Substitutions in a minibinder against a bacterial dehydratase/isomerase

The target is the bacterial bifunctional 3-hydroxydecanoyl-ACP dehydratase/trans-2-decenoyl-ACP isomerase.

Target sequence: MKYSDFLKTDRFSLEELLAFSYGHLVDDPPNYFDARLPAPPFLMVDRILSITHTGKRGSVIAEQGVKVDAWFFQCHMPGDPVQPGCLCVDAIWQIVGFYCVWRGARGSGRALGCEEVSFNGQIRPYNKIVRYEVDVKRYAELKESGSSLAIADGRVFVDDELIMTIKNARTGVFKGIVYPDYPRQSPNSKGGMIKRDYE

Starting binder: SREKRRRYMALARRYIRRLGRLQRQIRRLLRRVRESGRPMTPKQARKLVRLYREFDRVWGELLFEAFENQDKDLVEDLIELFFNRF

All structures and binding effects described here were predicted by computer, not measured.

The first step made two substitutions in the binder's third helix, D77F and I79R. D77 had formed a salt bridge with the target's R196, and I79 had rested against its F174 and I194. In the prediction, this variant underperformed the baseline, meaning the best design so far. F77 found no steady partner, while R79 left I194 for the target's I177 and K175 backbone. Losing the salt bridge or placing a charge on a hydrophobic patch could each have been responsible.

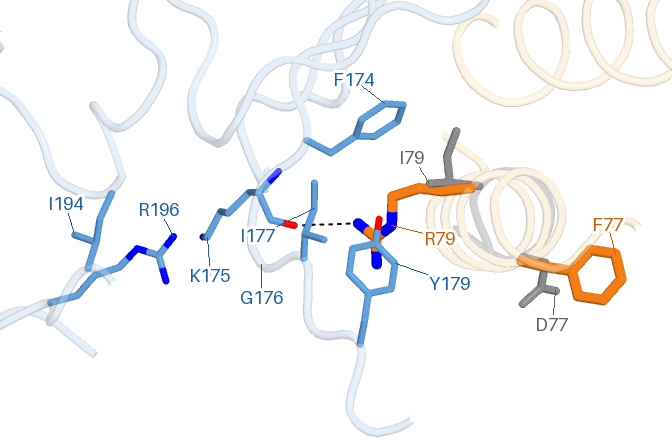
D77F and I79R near the target's F174, I194 and R196, with old side chains gray, new ones orange and target residues blue. Dashes in these pictures mark polar contacts in a single prediction; the text goes by what most predictions agree on, which may be fewer bonds.

The next step modeled D73Y, at a binder position that only grazed the target's R196. It appeared to leave predicted binding about unchanged. The tyrosine also just grazed R196, suggesting a peripheral position, and was not kept.

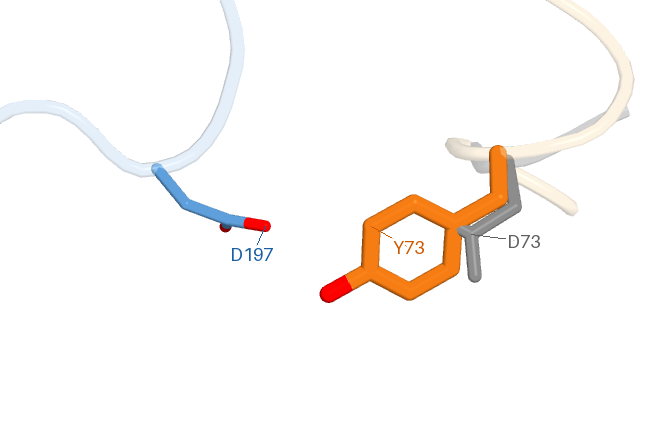
D73Y with the target's D197.

F64I, F67A, E80Q and F83K came together. In the second helix, F64 and F67 had covered the target's strands around A140 and L149. In the third, E80 had engaged the target's M193, I194 and R196, and F83 its I177, G191 and G192. From what the model said, the set likely diminished binding greatly. No reliable pose emerged. Removing three aromatic rings probably cost much hydrophobic contact, but no one substitution could be blamed.

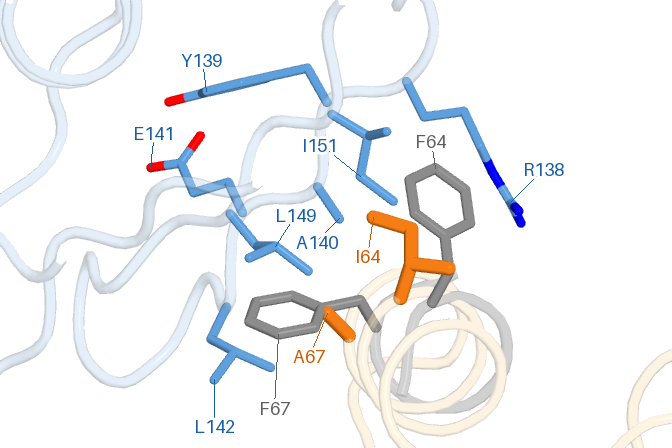
F64I and F67A by the target's R138, A140, L142 and L149.

L63T, E68Q, F83T and N84R followed. L63 had touched the target's L149, E68 had paired with its K56, F83 had lain on its I177 and nearby glycines, and N84 had hydrogen-bonded to its G192 backbone. The substitutions made the binder far inferior to the baseline in predicted binding. It could not be placed with confidence, perhaps because hydrophobic and polar anchors were removed together.

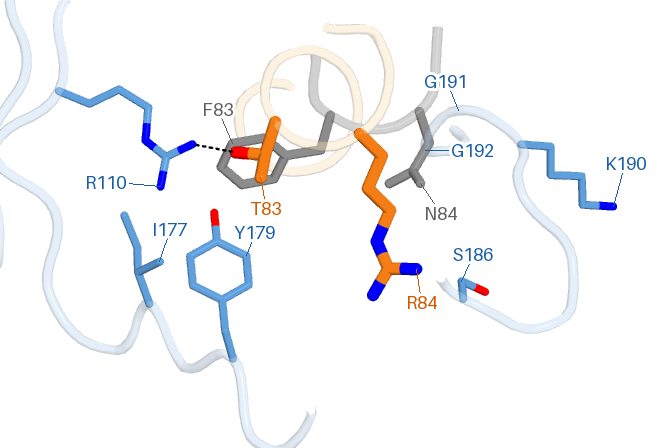
F83T and N84R near the target's I177, G191 and G192.

E76Q and N84G altered the binder's contacts with the target's tail, where E76 had lain against I194 and paired with R196, and N84 had held the G192 backbone. In a word, the prediction was worse. The pose shifted, Q76 only brushed the target's I177 and V178, and G84 made no lasting contact. The binder's hold on the tail seemed to have loosened.

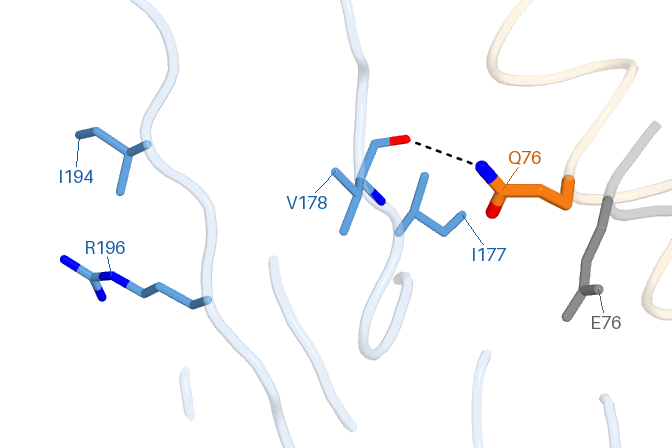
E76Q with the target's I177, V178, I194 and R196.

F67A was then tried alone, removing a ring that had spanned the target's A140 to L142, S147 to L149, and F174. The computed result was rough parity with the baseline, which stayed in place. Alanine made only faint contact, but the binder's F64 gained the target's A150 and its E65 paired with the target's R138, possibly compensating. A broad footprint had not made the ring indispensable.

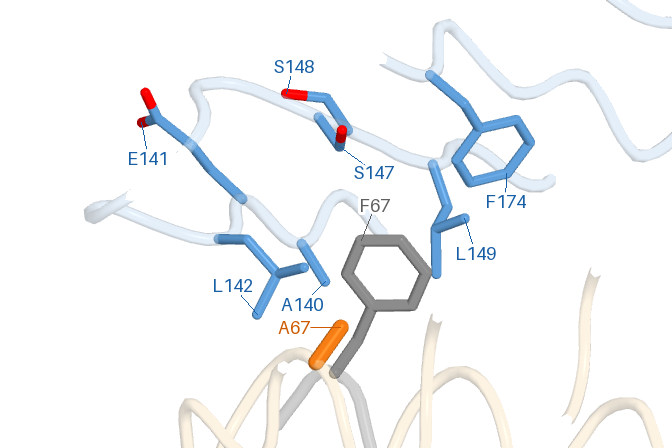
F67A against the target's A140, L142, L149 and F174.

E65Q and I79V changed a glutamate with no steady target contact and the isoleucine on the target's F174 and I194. This variant outperformed the baseline in predicted binding and replaced it. V79 kept both hydrophobic partners, Q65 brushed the target's R138, and the binder's E61 gained a salt bridge to that arginine. The new bridge or a better fit of valine may have helped, but the two substitutions were not separated.

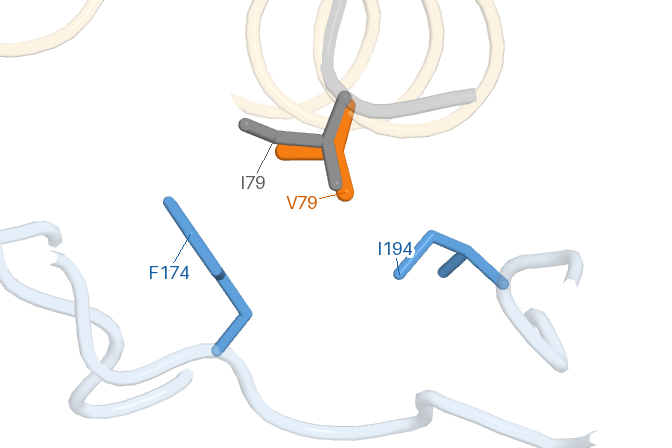
I79V with the target's F174 and I194.

G60T added a side chain in the second helix, where glycine had scarcely reached the target's R170. It appeared to enhance predicted binding and was carried forward. T60 both packed against R170 and hydrogen-bonded to it. The binder's F64 also gained the target's A150 and I151, and its E68 gained R138. A small polar side chain plausibly filled a gap while satisfying the arginine.

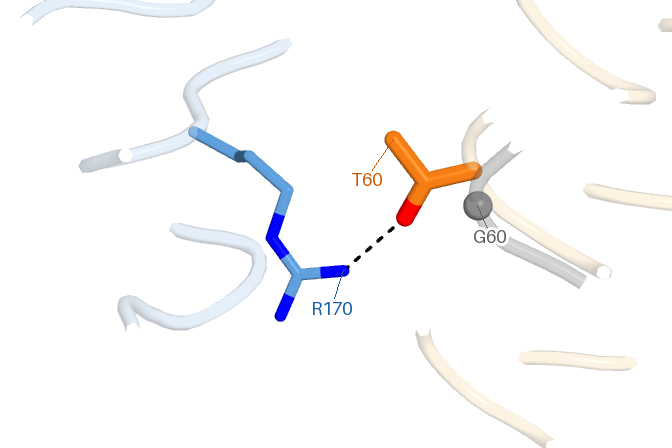
G60T beside the target's R170.

W59Y replaced a binder tryptophan that lay on the target's L112. According to the model, it likely had little effect on binding. Y59 made no steady contact, so that packing apparently contributed little. The baseline kept tryptophan.

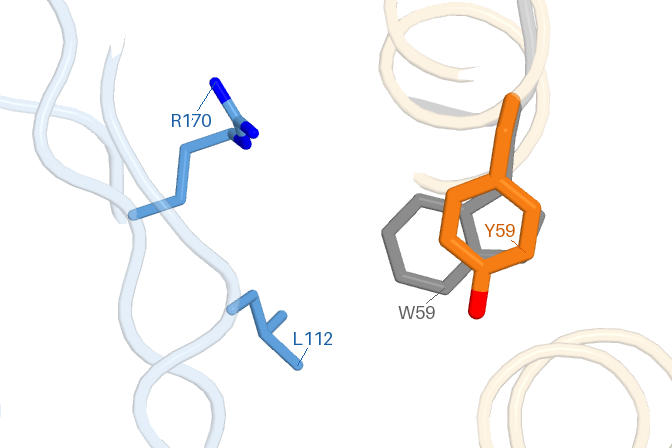
W59Y near the target's L112 and R170.

Q65W, V79Q, E80I and F83A were combined next. Q65 had brushed the target's R138, and V79 had sat on its F174 and I194. E80 had held the target's M193, I194 and R196, and F83 its R110, I177, G191 and G192. The binder came out far inferior to the baseline in the prediction. The pose moved, W65 found no stable partner, Q79 kept only F174, and I80 and A83 ended up near the target's V178 to P180. Losing the grip on the tail was a likely cause.

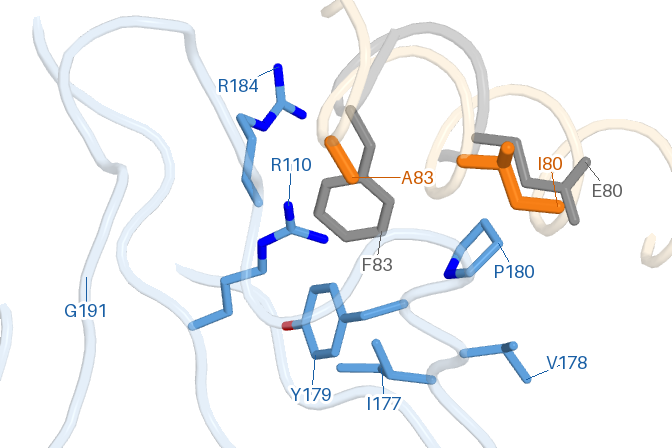
E80I and F83A near the target's I177, V178, Y179 and P180.

E68I replaced the binder glutamate that bridged the target's K56 and R138. The predicted verdict was much worse. Isoleucine made no steady contact, and the pose shifted. Since this was a lone substitution, it pointed to a need for negative charge between those two basic residues.

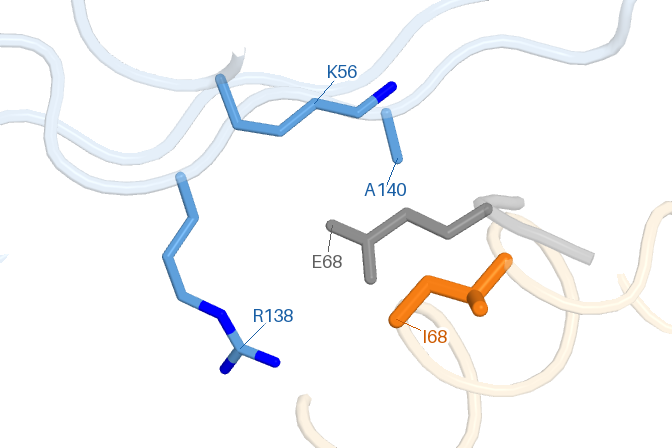
E68I with the target's K56, R138 and A140.

F64W and F67T changed the binder's two rings over the target's A140 and L149. The modeled result was a loss relative to the baseline. W64 kept the old contacts and added the target's Y139, while T67 lost its S147, S148 and F174. Alanine had been tolerated at 67, so shrinkage alone was a poor explanation. Tryptophan may have been too bulky, or threonine ill-suited to the helix.

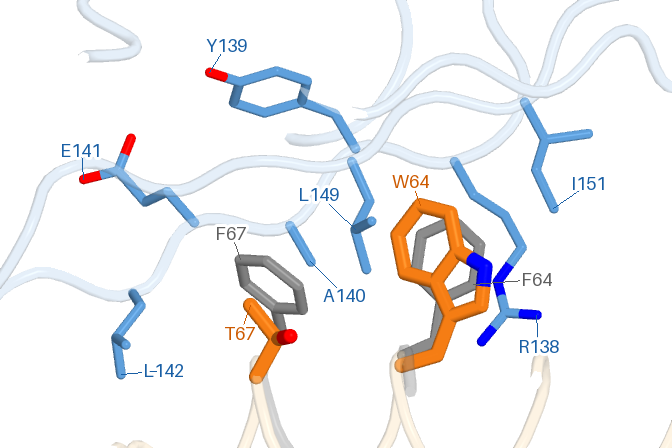
F64W and F67T over the target's Y139, A140, L142 and L149.

F67L, E76A, D77N and E80D made up the next step. F67 had covered the target's strands around L142 and L149, and the three acids had all paired with its R196. The variant's predicted binding surpassed the baseline's, and all four substitutions were kept. L67 retained most of the ring's contacts, and the binder's L63 reached the target's F174. A76 still packed on the target's I194 and R196, N77 hydrogen-bonded to R196, and D80 preserved both the salt bridge and the bond to the I194 backbone. One acid apparently sufficed here, though no substitution could be credited individually.

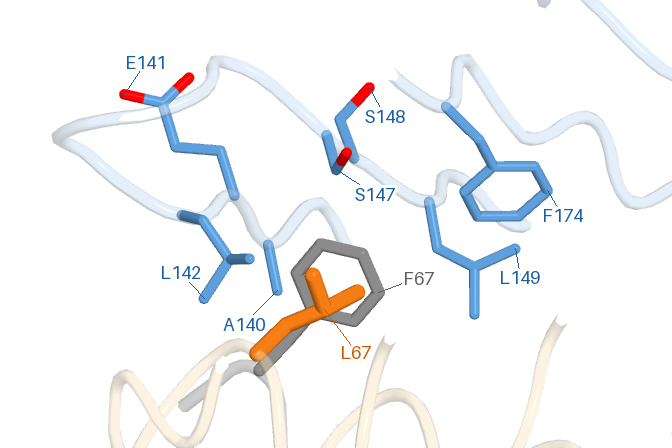
F67L among the target's A140, L142, S148 and L149.

T60Q, E61W, L63W and Q70Y were modeled together. T60 had bonded to the target's R170, E61 had paired with its R138, L63 had touched its L149 and F174, and Q70 had bonded to its E141 and K143 backbone. The set appeared to impair predicted binding severely. No dependable pose was found. Every replacement was larger, so crowding was plausible, as was the loss of polar contacts.

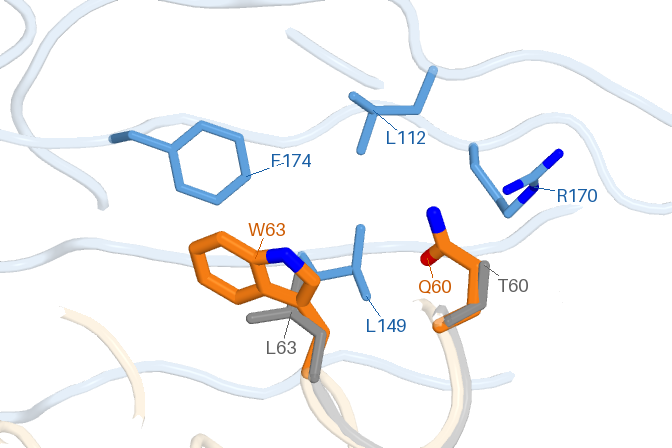
T60Q and L63W, laid onto the baseline's pose, near the target's L149, R170 and F174.

E61K and E68H removed both binder acids paired with the target's R138, the second of which also held its K56. The model suggested that binding likely fell sharply. K61 had no steady partner, and H68 merely packed against K56. Neither could supply the negative charge that this basic patch seemed to need.

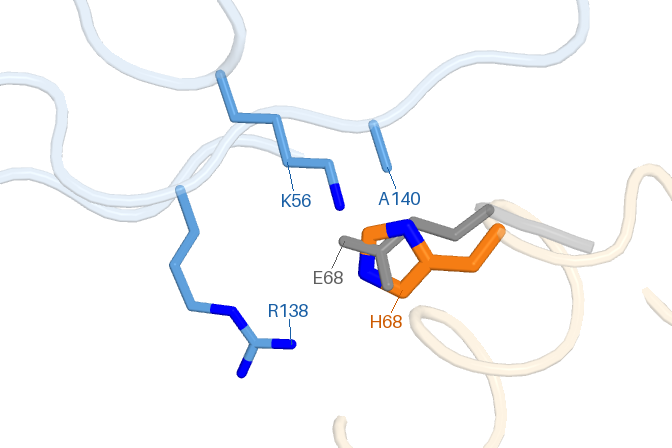
E68H with the target's K56, R138 and A140.

E68K by itself reversed the charge facing the target's K56 and R138. It left the binder far inferior to the baseline in computed binding. Both salt bridges vanished, and lysine only skimmed the target's A140. Repulsion may have contributed, but uncharged isoleucine had also fared badly, making the missing carboxylate the likelier common cause.

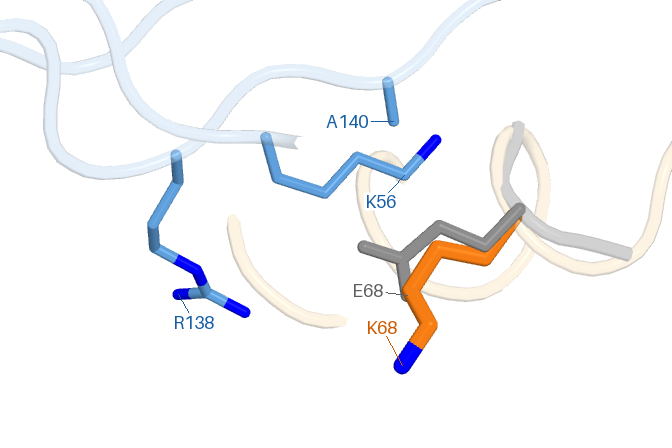
E68K with the target's K56, R138 and A140.

T60Y, Q70F, K72A and F82L were tried as a group. T60 had engaged the target's R170, Q70 its E141 to K143, and F82 its L112, while K72 had hardly touched its L142 and E144. Summed up, the prediction was far worse. There was no trustworthy pose to inspect. Tyrosine may have overfilled position 60, and phenylalanine could not reproduce glutamine's hydrogen bonds, but neither was tested alone.

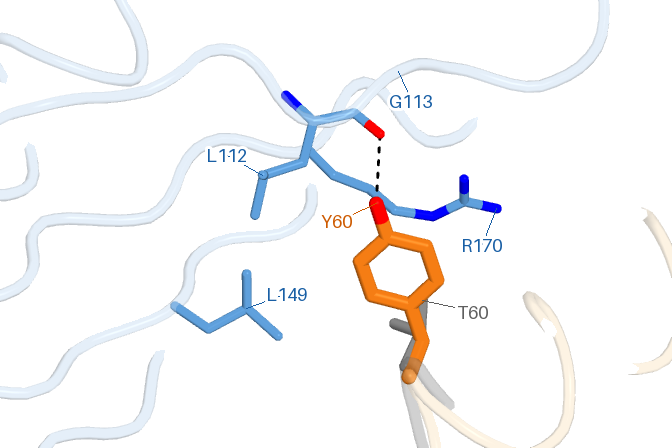
T60Y near the target's L112, L149 and R170.

The best design overall carried G60T, E65Q, F67L, E76A, D77N, I79V and E80D. It was predicted to bind far better than the starting binder, with a confidently modeled interface.

Final binder: SREKRRRYMALARRYIRRLGRLQRQIRRLLRRVRESGRPMTPKQARKLVRLYREFDRVWTELLFQALENQDKDLVANLVDLFFNRF

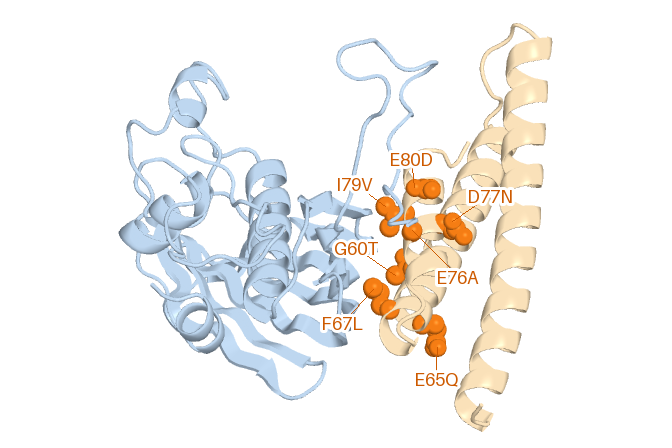
The final complex, with the target pale blue, the binder pale orange and side chains that differ from the start as orange spheres.

The predictions favor a binder that covers this target's hydrophobic patches and meets its basic residues with acidic or polar side chains. In the second helix, the best-supported choices are glutamate at 68, facing the target's K56 and R138, and threonine at 60, against its R170. The binder's D56 and E61 add salt bridges to R170 and R138, while L63, F64 and L67 cover the target's strands around A140 and L149. Binder positions 59, 67 and 73 tolerated the single substitutions tried.

Further along the binder, the predictions favor glutamine at 70 for the target's E141 and K143 backbone, a compact hydrophobic residue at 79 for its F174 and I194, an acid at 80 for its I194 backbone and R196, phenylalanine at 83 for its I177, and asparagine at 84 for its G192. These preferences rest on grouped substitutions and are less certain. Above all, the predictions argue against removing the negative charge at 68. More tentatively, they disfavor bulky residues at 60, 63 and 70, polar ones at 79, and loss of the ring at 83.